# A nanobody against the subtilisin-like protease SBT3.11

The starting design was a 118-residue nanobody modelled against isoform X4 of SBT3.11, a subtilisin-like protease from flowering plants (Mesangiospermae). The target sequence may represent a single domain. All structures and binding effects here came from computation, and none was measured.

Target sequence: MSAQSVDSASASPAVHIVYMEKPRDEEPEAYHLRTLASVLGSEEAAREALVYSYKNAASGFSAKLTPNQVAEVSKQEGVLQVVPSRTYQLHSGSAGLH

Starting design: QVQLQESGGGLVQAGGSLRLSCAASGYTFSILVTGWYRQAPGKEREFVAAIFSDGTTLYADSVKGRFTISRDNAKNTVYLQMNSLKPEDTAVYYCAADAPDDGDKDYWGQGTQVTVSS

Co-folded model of the target and the binder:
Amino acid sequence: MSAQSVDSASASPAVHIVYMEKPRDEEPEAYHLRTLASVLGSEEAAREALVYSYKNAASGFSAKLTPNQVAEVSKQEGVLQVVPSRTYQLHSGSAGLH
Amino acid sequence: QVQLQESGGGLVQAGGSLRLSCAASGYTFSILVTGWYRQAPGKEREFVAAIFSDGTTLYADSVKGRFTISRDNAKNTVYLQMNSLKPEDTAVYYCAADAPDDGDKDYWGQGTQVTVSS
């Protein structure tokens, strides 16, 4: 087993969308952070990696993850799909916020 | 605030097609994801499909290969093309959105009825 350097350019974190089962008795963001923290090792790391927690249009979150972290997130209970994303949300929308 | 309005529902025979539209209006800067849900009588609302701002799509297993979600950013409209419709697809279809303000506000449409007859 070879360990890959966490600092290599090819292993740099990139945004992924993590689609999850909808929580029954928990706030979506809390559930998403708990799931992410179990992979990243702390709530602080989870909050730094989290980009957005979705609650209406989809159940899941987007987060900055390395390829190894993607593999680990994919194994977590309740995770249905993990797909790579690009960071467009600041530049792709043209509609205003309140 | 964001307002969502569905259209395109109706009565169609099994095997037929419909295209639903979800038009966003009001002051919106960035919708991060738009999704479709449906609710049949006596059942819970269920996820159908979603499209993210980067074009990534997700589908429920029950509709994969039959439904296609797409977006026209110039019109602030998301479409759900529904092909090979089955009576089991009969439901009220709702669109929903998440925006950059972490979803402090629920953005849901009023729903559009789709009825698939055998």
């Amino acid at each position: 087993m070879s360990a890959q350097s966490v600092d290599s350019a090819s292993a740099s974190p990139a945004v992924h969308i993590v689609y999850m089962e909808k929580p029954r008795d928990e706030e979506p963001e809390a559930y998403h952070l708990r799931t992410l923290a179990s992979v990243l090792g702390s709530e602080e790391a989870a909050r730094e990696a989290l980009v957005y927690s979705y609650k209406n249009a989809a159940s899941g979150f987007s987060a900055k993850l390395t390829p190894n972290q993607v593999a680990e997130v994919s194994k977590q209970e309740g995770v249905l799909q993990v797909v790579p994303s690009r960071t467009y949300q600041l530049h792709s929308g043209s509609a205003g916020l309140h | 605030q964001v307002q969502l309005q569905e259209s395109g529902g109706g009565l169609v025979q099994a095997g037929g097609s419909l295209r639903l539209s979800c038009a966003a209006s009001g002051y919106t800067f960035s919708i991060l994801v738009t999704g479709w849900y449906r609710q049949a009588p006596g059942k819970e609302r269920e996820f159908v499909a979603a499209i993210f701002s980067d074009g990534t799509t997700l589908y429920a297993d029950s509709v994969k290969g039959r439904f296609t979600i797409s977006r026209d950013n110039a019109k602030n409209t998301v479409y759900l093309q529904m092909n090979s419709l089955k009576p089991e697809d009969t439901a009220v279809y709702y669109c929903a959105a998440d925006a950059p303000d972490d979803g402090d506000k629920d953005y849901w449409g009023q729903g559009t009825q789709v009825t698939v007859s055998s």

Residues are numbered sequentially along each chain, without an antibody numbering scheme.

The nanobody lay across a strand and loop running from the target's Y52 to A57. From CDR1, L32 packed against target Y52 and Y54, and V33 against Y54 and A57. In CDR3, D98 hydrogen-bonded to the backbone of target K55, N56 and A57, while the binder's A97, A99 and G103 added bonds through their own backbones. Framework residues Y37 and W108 bonded to target N56.

Alongside, the binder's F47 and L58 rested on target Y19, F52 on I17 and Y54, and T56 on I17. Binder D54 reached the target's S85–R86 loop. Substitutions below always refer to the binder.

## CDR1, CDR3 and the target's Y52–A57 segment

The first design combined L32→M, D98→N, D102→I and D104→R, and it ranked far worse than the start. No reliable pose emerged. It removed acidic side chains from CDR3 and put a positive charge near target K55, which may have been unfavorable, but no single substitution could be blamed.

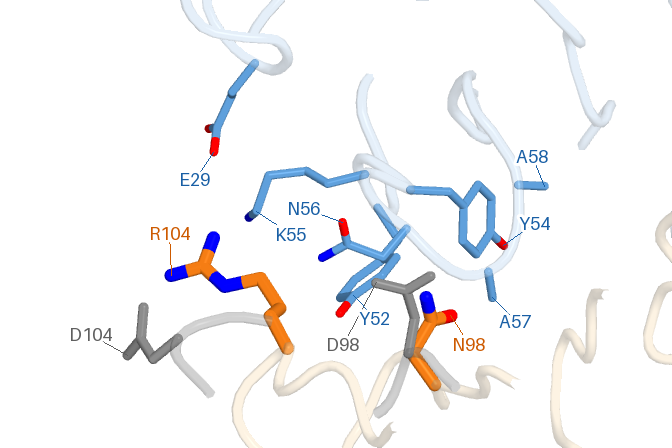
D98→N and D104→R near target Y52 and Y54–A58, with old side chains in gray, new ones in orange and target residues in blue. Each close-up shows one of several predicted models, with close polar atoms joined by dashes; a bond that most other predictions lack is treated as absent in the text.

With F29→I alone, predicted affinity fell steeply. The model could not place the binder with confidence, although F29 had made no consistent contact with the target. The contacts left this unexplained; the ring may have supported the shape of CDR1.

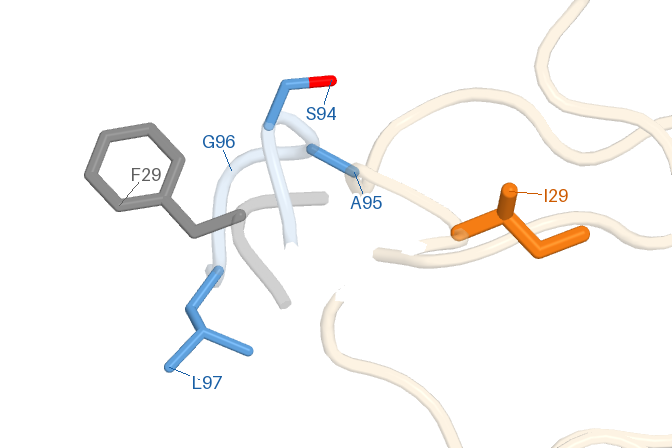
F29→I laid onto the earlier pose, with target S94, A95, G96 and L97.

P100→L left the ranking essentially unchanged. Leucine only grazed target Y52, as proline had, and binder D54 stopped packing on target S85. The starting design remained the running best.

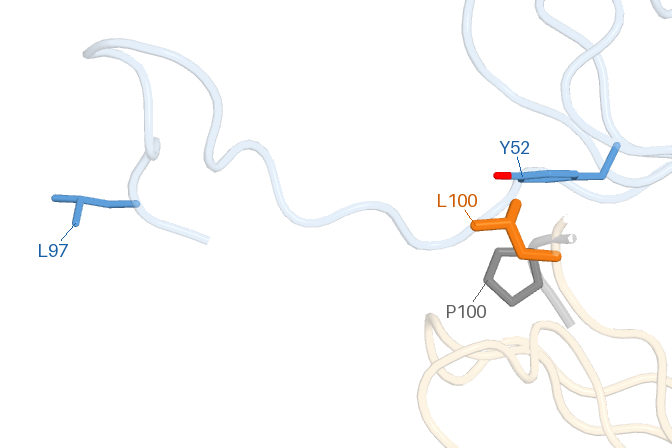
P100→L with target Y52 and L97.

D98→Y underperformed in silico. Tyrosine packed on target Y54 but made none of aspartate's bonds to the K55–A57 backbone. The pose shifted, and binder A97 and A99 lost their backbone bonds to target N56 and Y52. New packing of binder D106 on N56 evidently did not compensate.

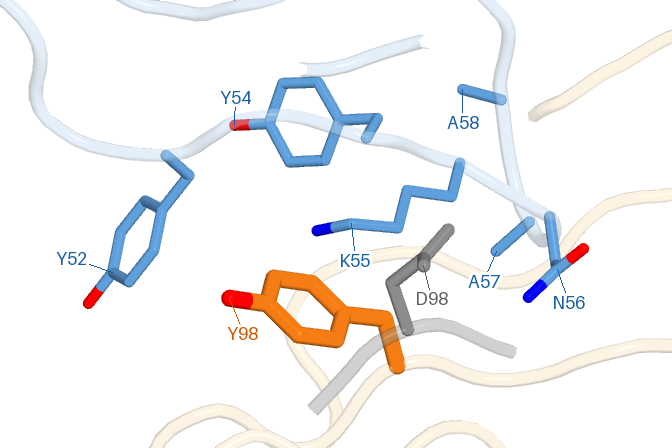
D98→Y with target Y52 and Y54–A58.

The set L32→R, G35→L, D98→L and D106→S was strongly disfavored by the calculation, which found no dependable pose. Leucine at 98 had no side-chain atoms able to bond to the target's loop, and leucine at 35 added bulk near target A57. Either could have contributed, as could the other changes.

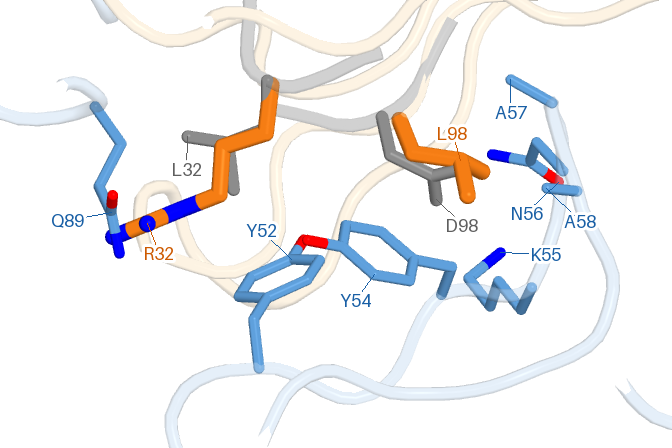
D98→L and L32→R laid onto the earlier pose, with target Y52, Y54–A58 and Q89.

L32→Y ranked worse than the running best. Leucine had touched both target Y52 and Y54, whereas tyrosine kept only Y52. The backbone bond from binder A99 to target Y52 also disappeared, as did D54's packing on target S85. The larger ring probably fitted poorly against the tyrosine pair.

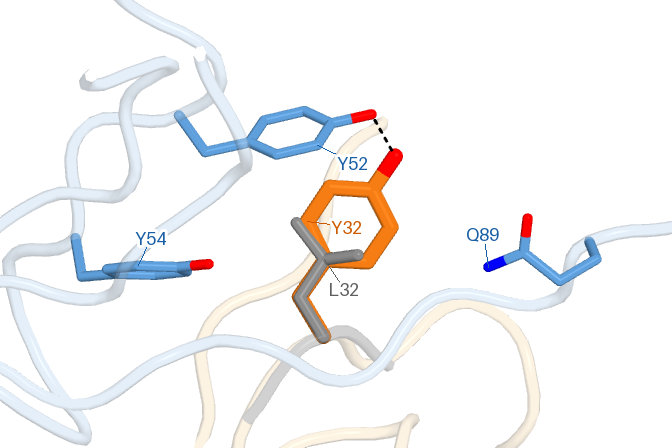
L32→Y with target Y52, Y54 and Q89.

## CDR2 against the target's I17 and Y54

Predicted affinity dropped sharply when S30→D, F52→L, D54→N and D106→S were made together. The complex had no trustworthy pose. Binder F52 had spanned target I17 and Y54, and leucine may have covered that surface less well, though its effect was not isolated.

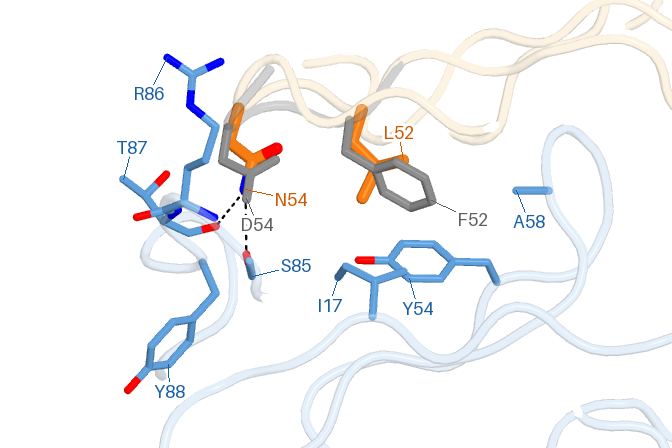
D54→N and F52→L with target I17, Y54, A58 and S85–Y88.

A related design, with S30→G, F52→S, S53→T and D106→Q, also ranked far worse and gave no clear binding position. Serine offered almost none of phenylalanine's nonpolar surface. Both this design and the previous one also altered positions 30 and 106, so the case for a ring at 52 was only suggestive.

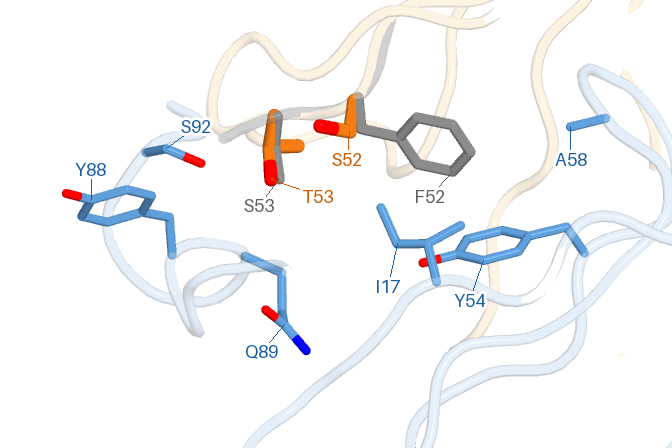
F52→S and S53→T laid onto the earlier pose, with target I17, Y54, A58, Y88, Q89 and S92.

## Around the target's N56 and A57

D98→F was disfavored by the calculation. Phenylalanine packed on target Y52 and Y54 but could not hydrogen-bond to the loop backbone. The pose moved, costing binder A97 its bond to target N56 and binder D54 its bond to the R86 backbone. As with tyrosine, aromatic packing seemed a poor exchange for aspartate's polar contacts.

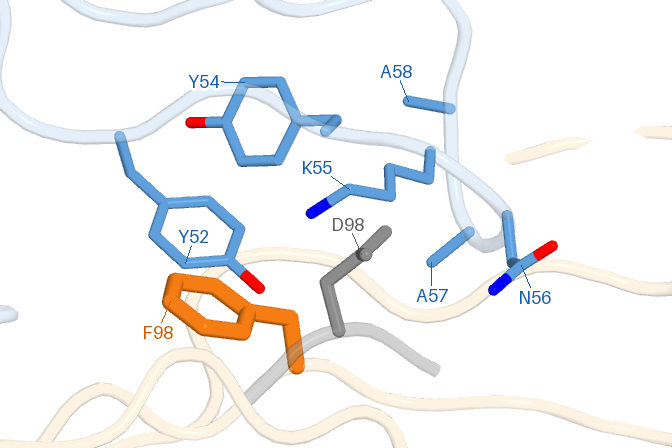
D98→F with target Y52 and Y54–A58.

V33→A outperformed the start in silico and became the running best. Alanine kept the contact with target Y54 and gave up A57. Binder F47 gained packing on target A58, while L32 lost its contact with Y54. Trimming the branched side chain may have let the framework settle more comfortably against the target's loop.

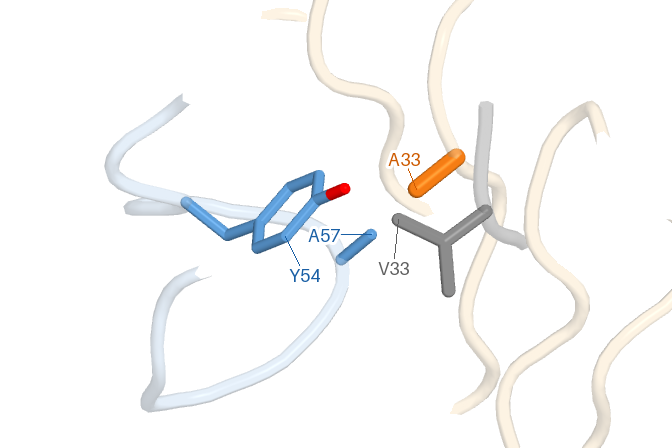
V33→A with target Y54 and A57.

On this A33 background, Y107→K made no appreciable difference to the ranking and was not kept. Both side chains only brushed target N56, consistent with a peripheral position. Elsewhere, binder L58 lost a contact it had with target V83 in the running best.

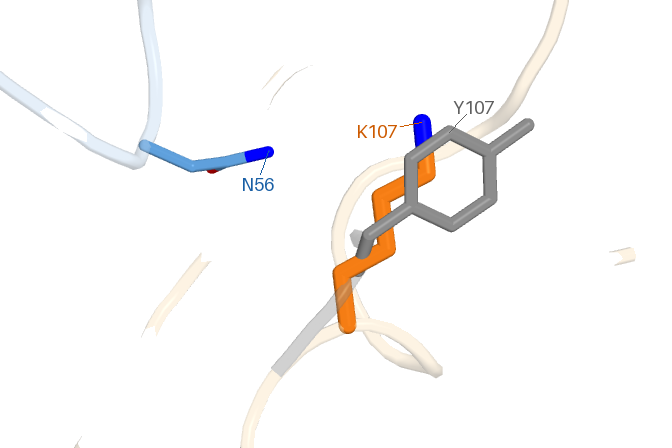
Y107→K with target N56.

D98→S underperformed by a wide margin. Serine bonded to the backbone of target A57 but no longer to K55 or N56, and it lost aspartate's packing. Binder G103 let go of target K55, and W108 of N56, despite new contacts from K105 to target N56 and L58 to target Q81. Being small and polar was apparently insufficient; aspartate's reach and charged carboxylate probably both mattered.

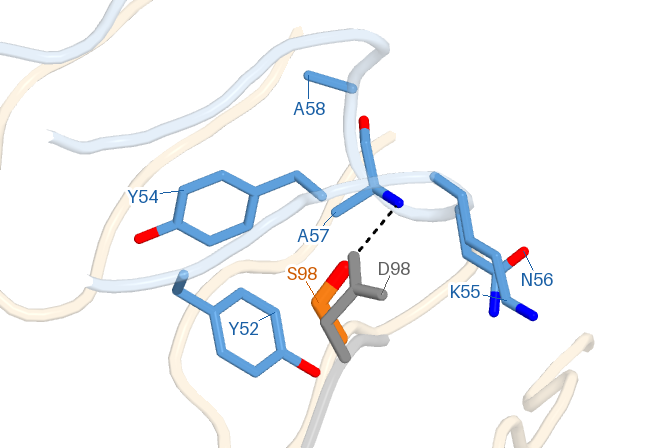
D98→S with target Y52 and Y54–A58.

## CDR2, CDR3 and the target loops they face

G35→K, F52→Y, D54→E and Y107→F together ranked far below the running best. The model settled on no convincing pose. A long, charged lysine in place of glycine near target A57 could have crowded the interface, but that remained one possibility among several.

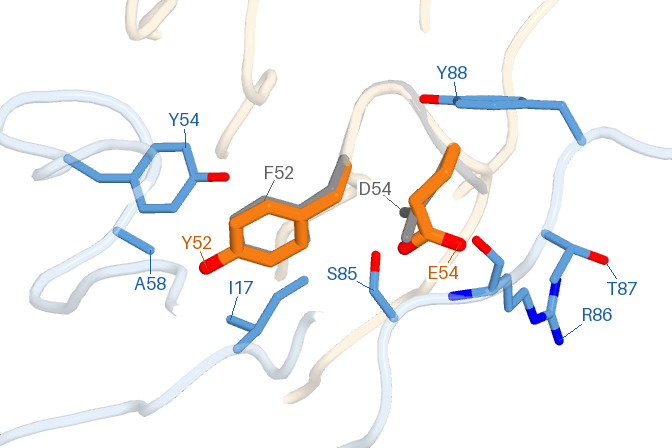
D54→E and F52→Y laid onto the earlier pose, with target I17, Y54, A58 and S85–Y88.

For F52→Y, S53→T, L58→I and A96→L, predicted affinity fell. Tyrosine still packed on target I17 and Y54, and T53, like serine, made no lasting contact. Isoleucine kept target Y19 but lost V83. L96 packed on target N56 as alanine had, yet binder W108 lost its hold on N56 and G103 its bond to target K55. The larger residue at 96 may have displaced these neighbors, although it was never tested alone.

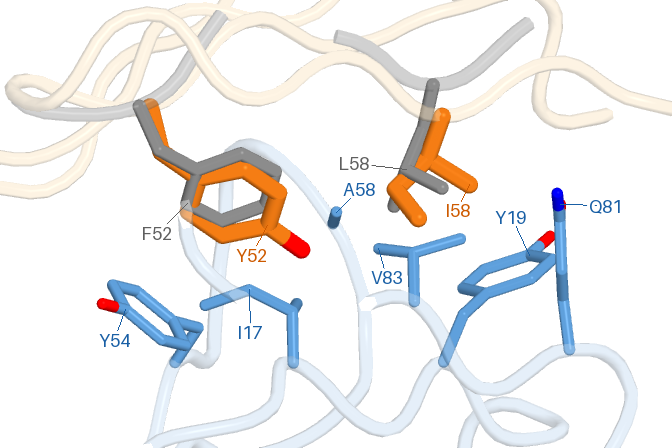
L58→I and F52→Y with target I17, Y19, Y54, A58, Q81 and V83.

The calculation heavily disfavored D98→R and could not assign it a reliable pose. Backbone NH groups in a loop suit a compact hydrogen-bond acceptor such as aspartate. Arginine is long, positive and a donor, so it was probably mismatched to target K55–A57 in both shape and chemistry.

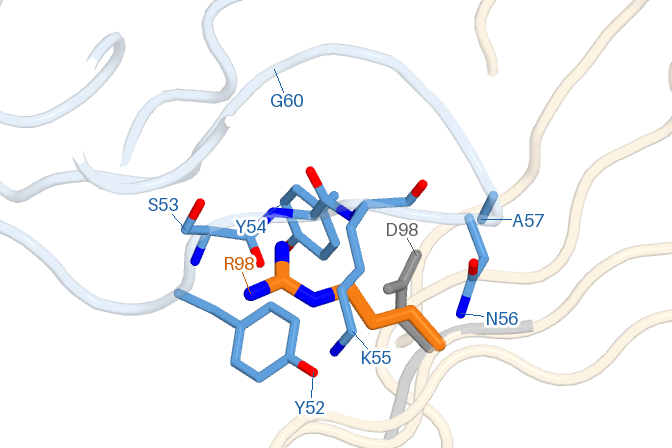
D98→R laid onto the earlier pose, with target Y52–A57 and G60.

A design carrying A33→L, S53→D, D54→E and G55→D ranked far worse. It did form new contacts: D55 made a salt bridge with target R86, E54 engaged T87 in place of S85 and R86, and L33 reached A58. D53 only skimmed target S85–T87. Meanwhile, binder F47 lost target A58 and L58 lost V83. Renewed bulk at 33 or the run of adjacent acids may have outweighed the salt bridge.

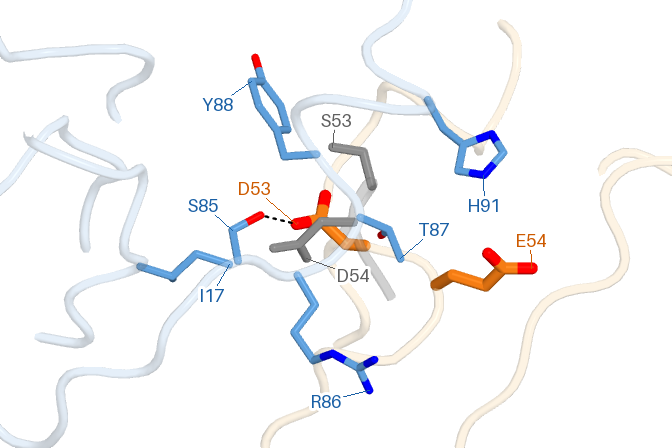
D54→E and S53→D, with the old binder laid onto the new pose, near target I17, S85–Y88 and H91.

D54→N ranked about level with the running best and was not adopted. Asparagine kept the hydrogen bond to target S85 but dropped the contacts with R86, and binder W108 lost its packing on target N56. The negative charge at 54 therefore appeared dispensable.

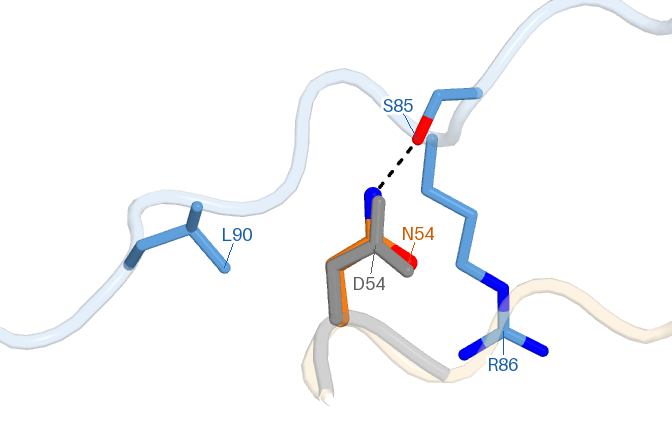
D54→N, with the old binder laid onto the new pose, near target S85, R86 and L90.

With D54→S, predicted affinity rose, and serine joined A33 in the running best. Like asparagine, it kept the bond to target S85 and gave up R86, so its own contacts did not explain its advantage. A short, neutral hydroxyl may have supplied that bond with less crowding or a lower cost of shedding water.

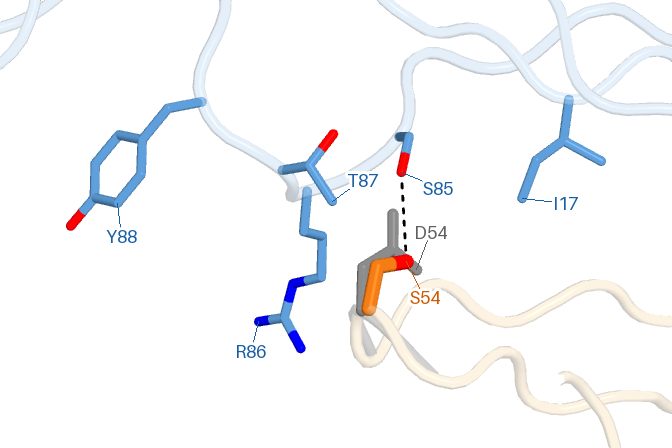
D54→S with target I17 and S85–Y88.

## The rim beside the target's Y52 and K55

L32→V, G55→S, P100→D and G103→L, added together, outperformed the running best in silico and were all kept. Valine packed on both target Y52 and Y54, where leucine had been touching only Y52. D100 packed on target Y52, which proline had merely grazed. S55 stayed at the fringe of target R86, and L103 made no stable contact.

Nearby, binder D104 gained a salt bridge with target K55, D106 packed on N56, and D98 exchanged its packing on Y52 for K55. A rearrangement of CDR3 may have helped, but the gain could be credited only to the set.

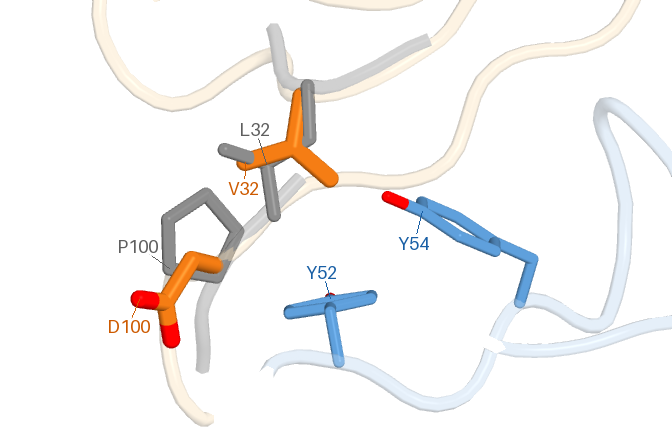
L32→V and P100→D with target Y52 and Y54.

## The interface as a whole

That design was the best overall. It carried L32→V, V33→A, D54→S, G55→S, P100→D and G103→L, ranked far better than the start, and had a confidently predicted interface.

Final design: QVQLQESGGGLVQAGGSLRLSCAASGYTFSIVATGWYRQAPGKEREFVAAIFSSSTTLYADSVKGRFTISRDNAKNTVYLQMNSLKPEDTAVYYCAADADDDLDKDYWGQGTQVTVSS

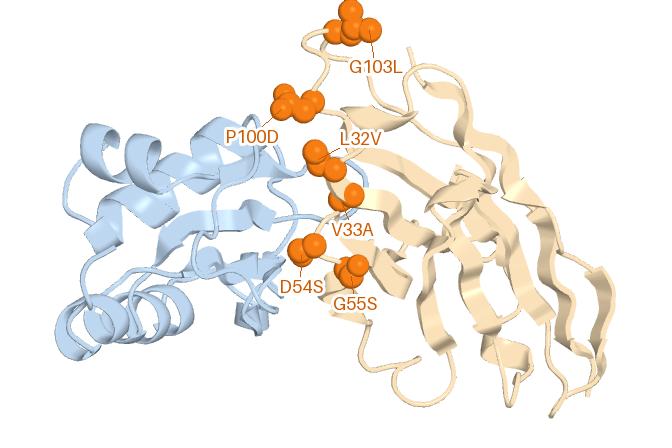
The final complex, with the target in pale blue, the binder in pale orange and side chains that differ from the start as orange spheres.

Above all, the predictions favored aspartate at binder position 98, bonded to the backbone of target K55–A57. Tyrosine, phenylalanine, serine and arginine each ranked worse there. In the best model, binder Y37, A96, A97 and W108 surrounded target N56, while D104 and D106 formed salt bridges with K55.

Against target Y52 and Y54, the calculation preferred compact nonpolar residues: alanine at 33, and leucine over tyrosine at 32, with valine in the best design. Binder F52 covered target I17 and Y54, and F47 and L58 covered Y19, though these were never varied alone. At 54, a small neutral serine bonded to target S85 was favored, and binder T56 held the R86 backbone in the final model.

The predictions argued against replacing D98 or swapping F29 for isoleucine, even though F29 made no steady contact. Bulk at 35 or 96, loss of the ring at 52 and clustered acids in CDR2 also looked unfavorable, but only on the evidence of combined substitutions.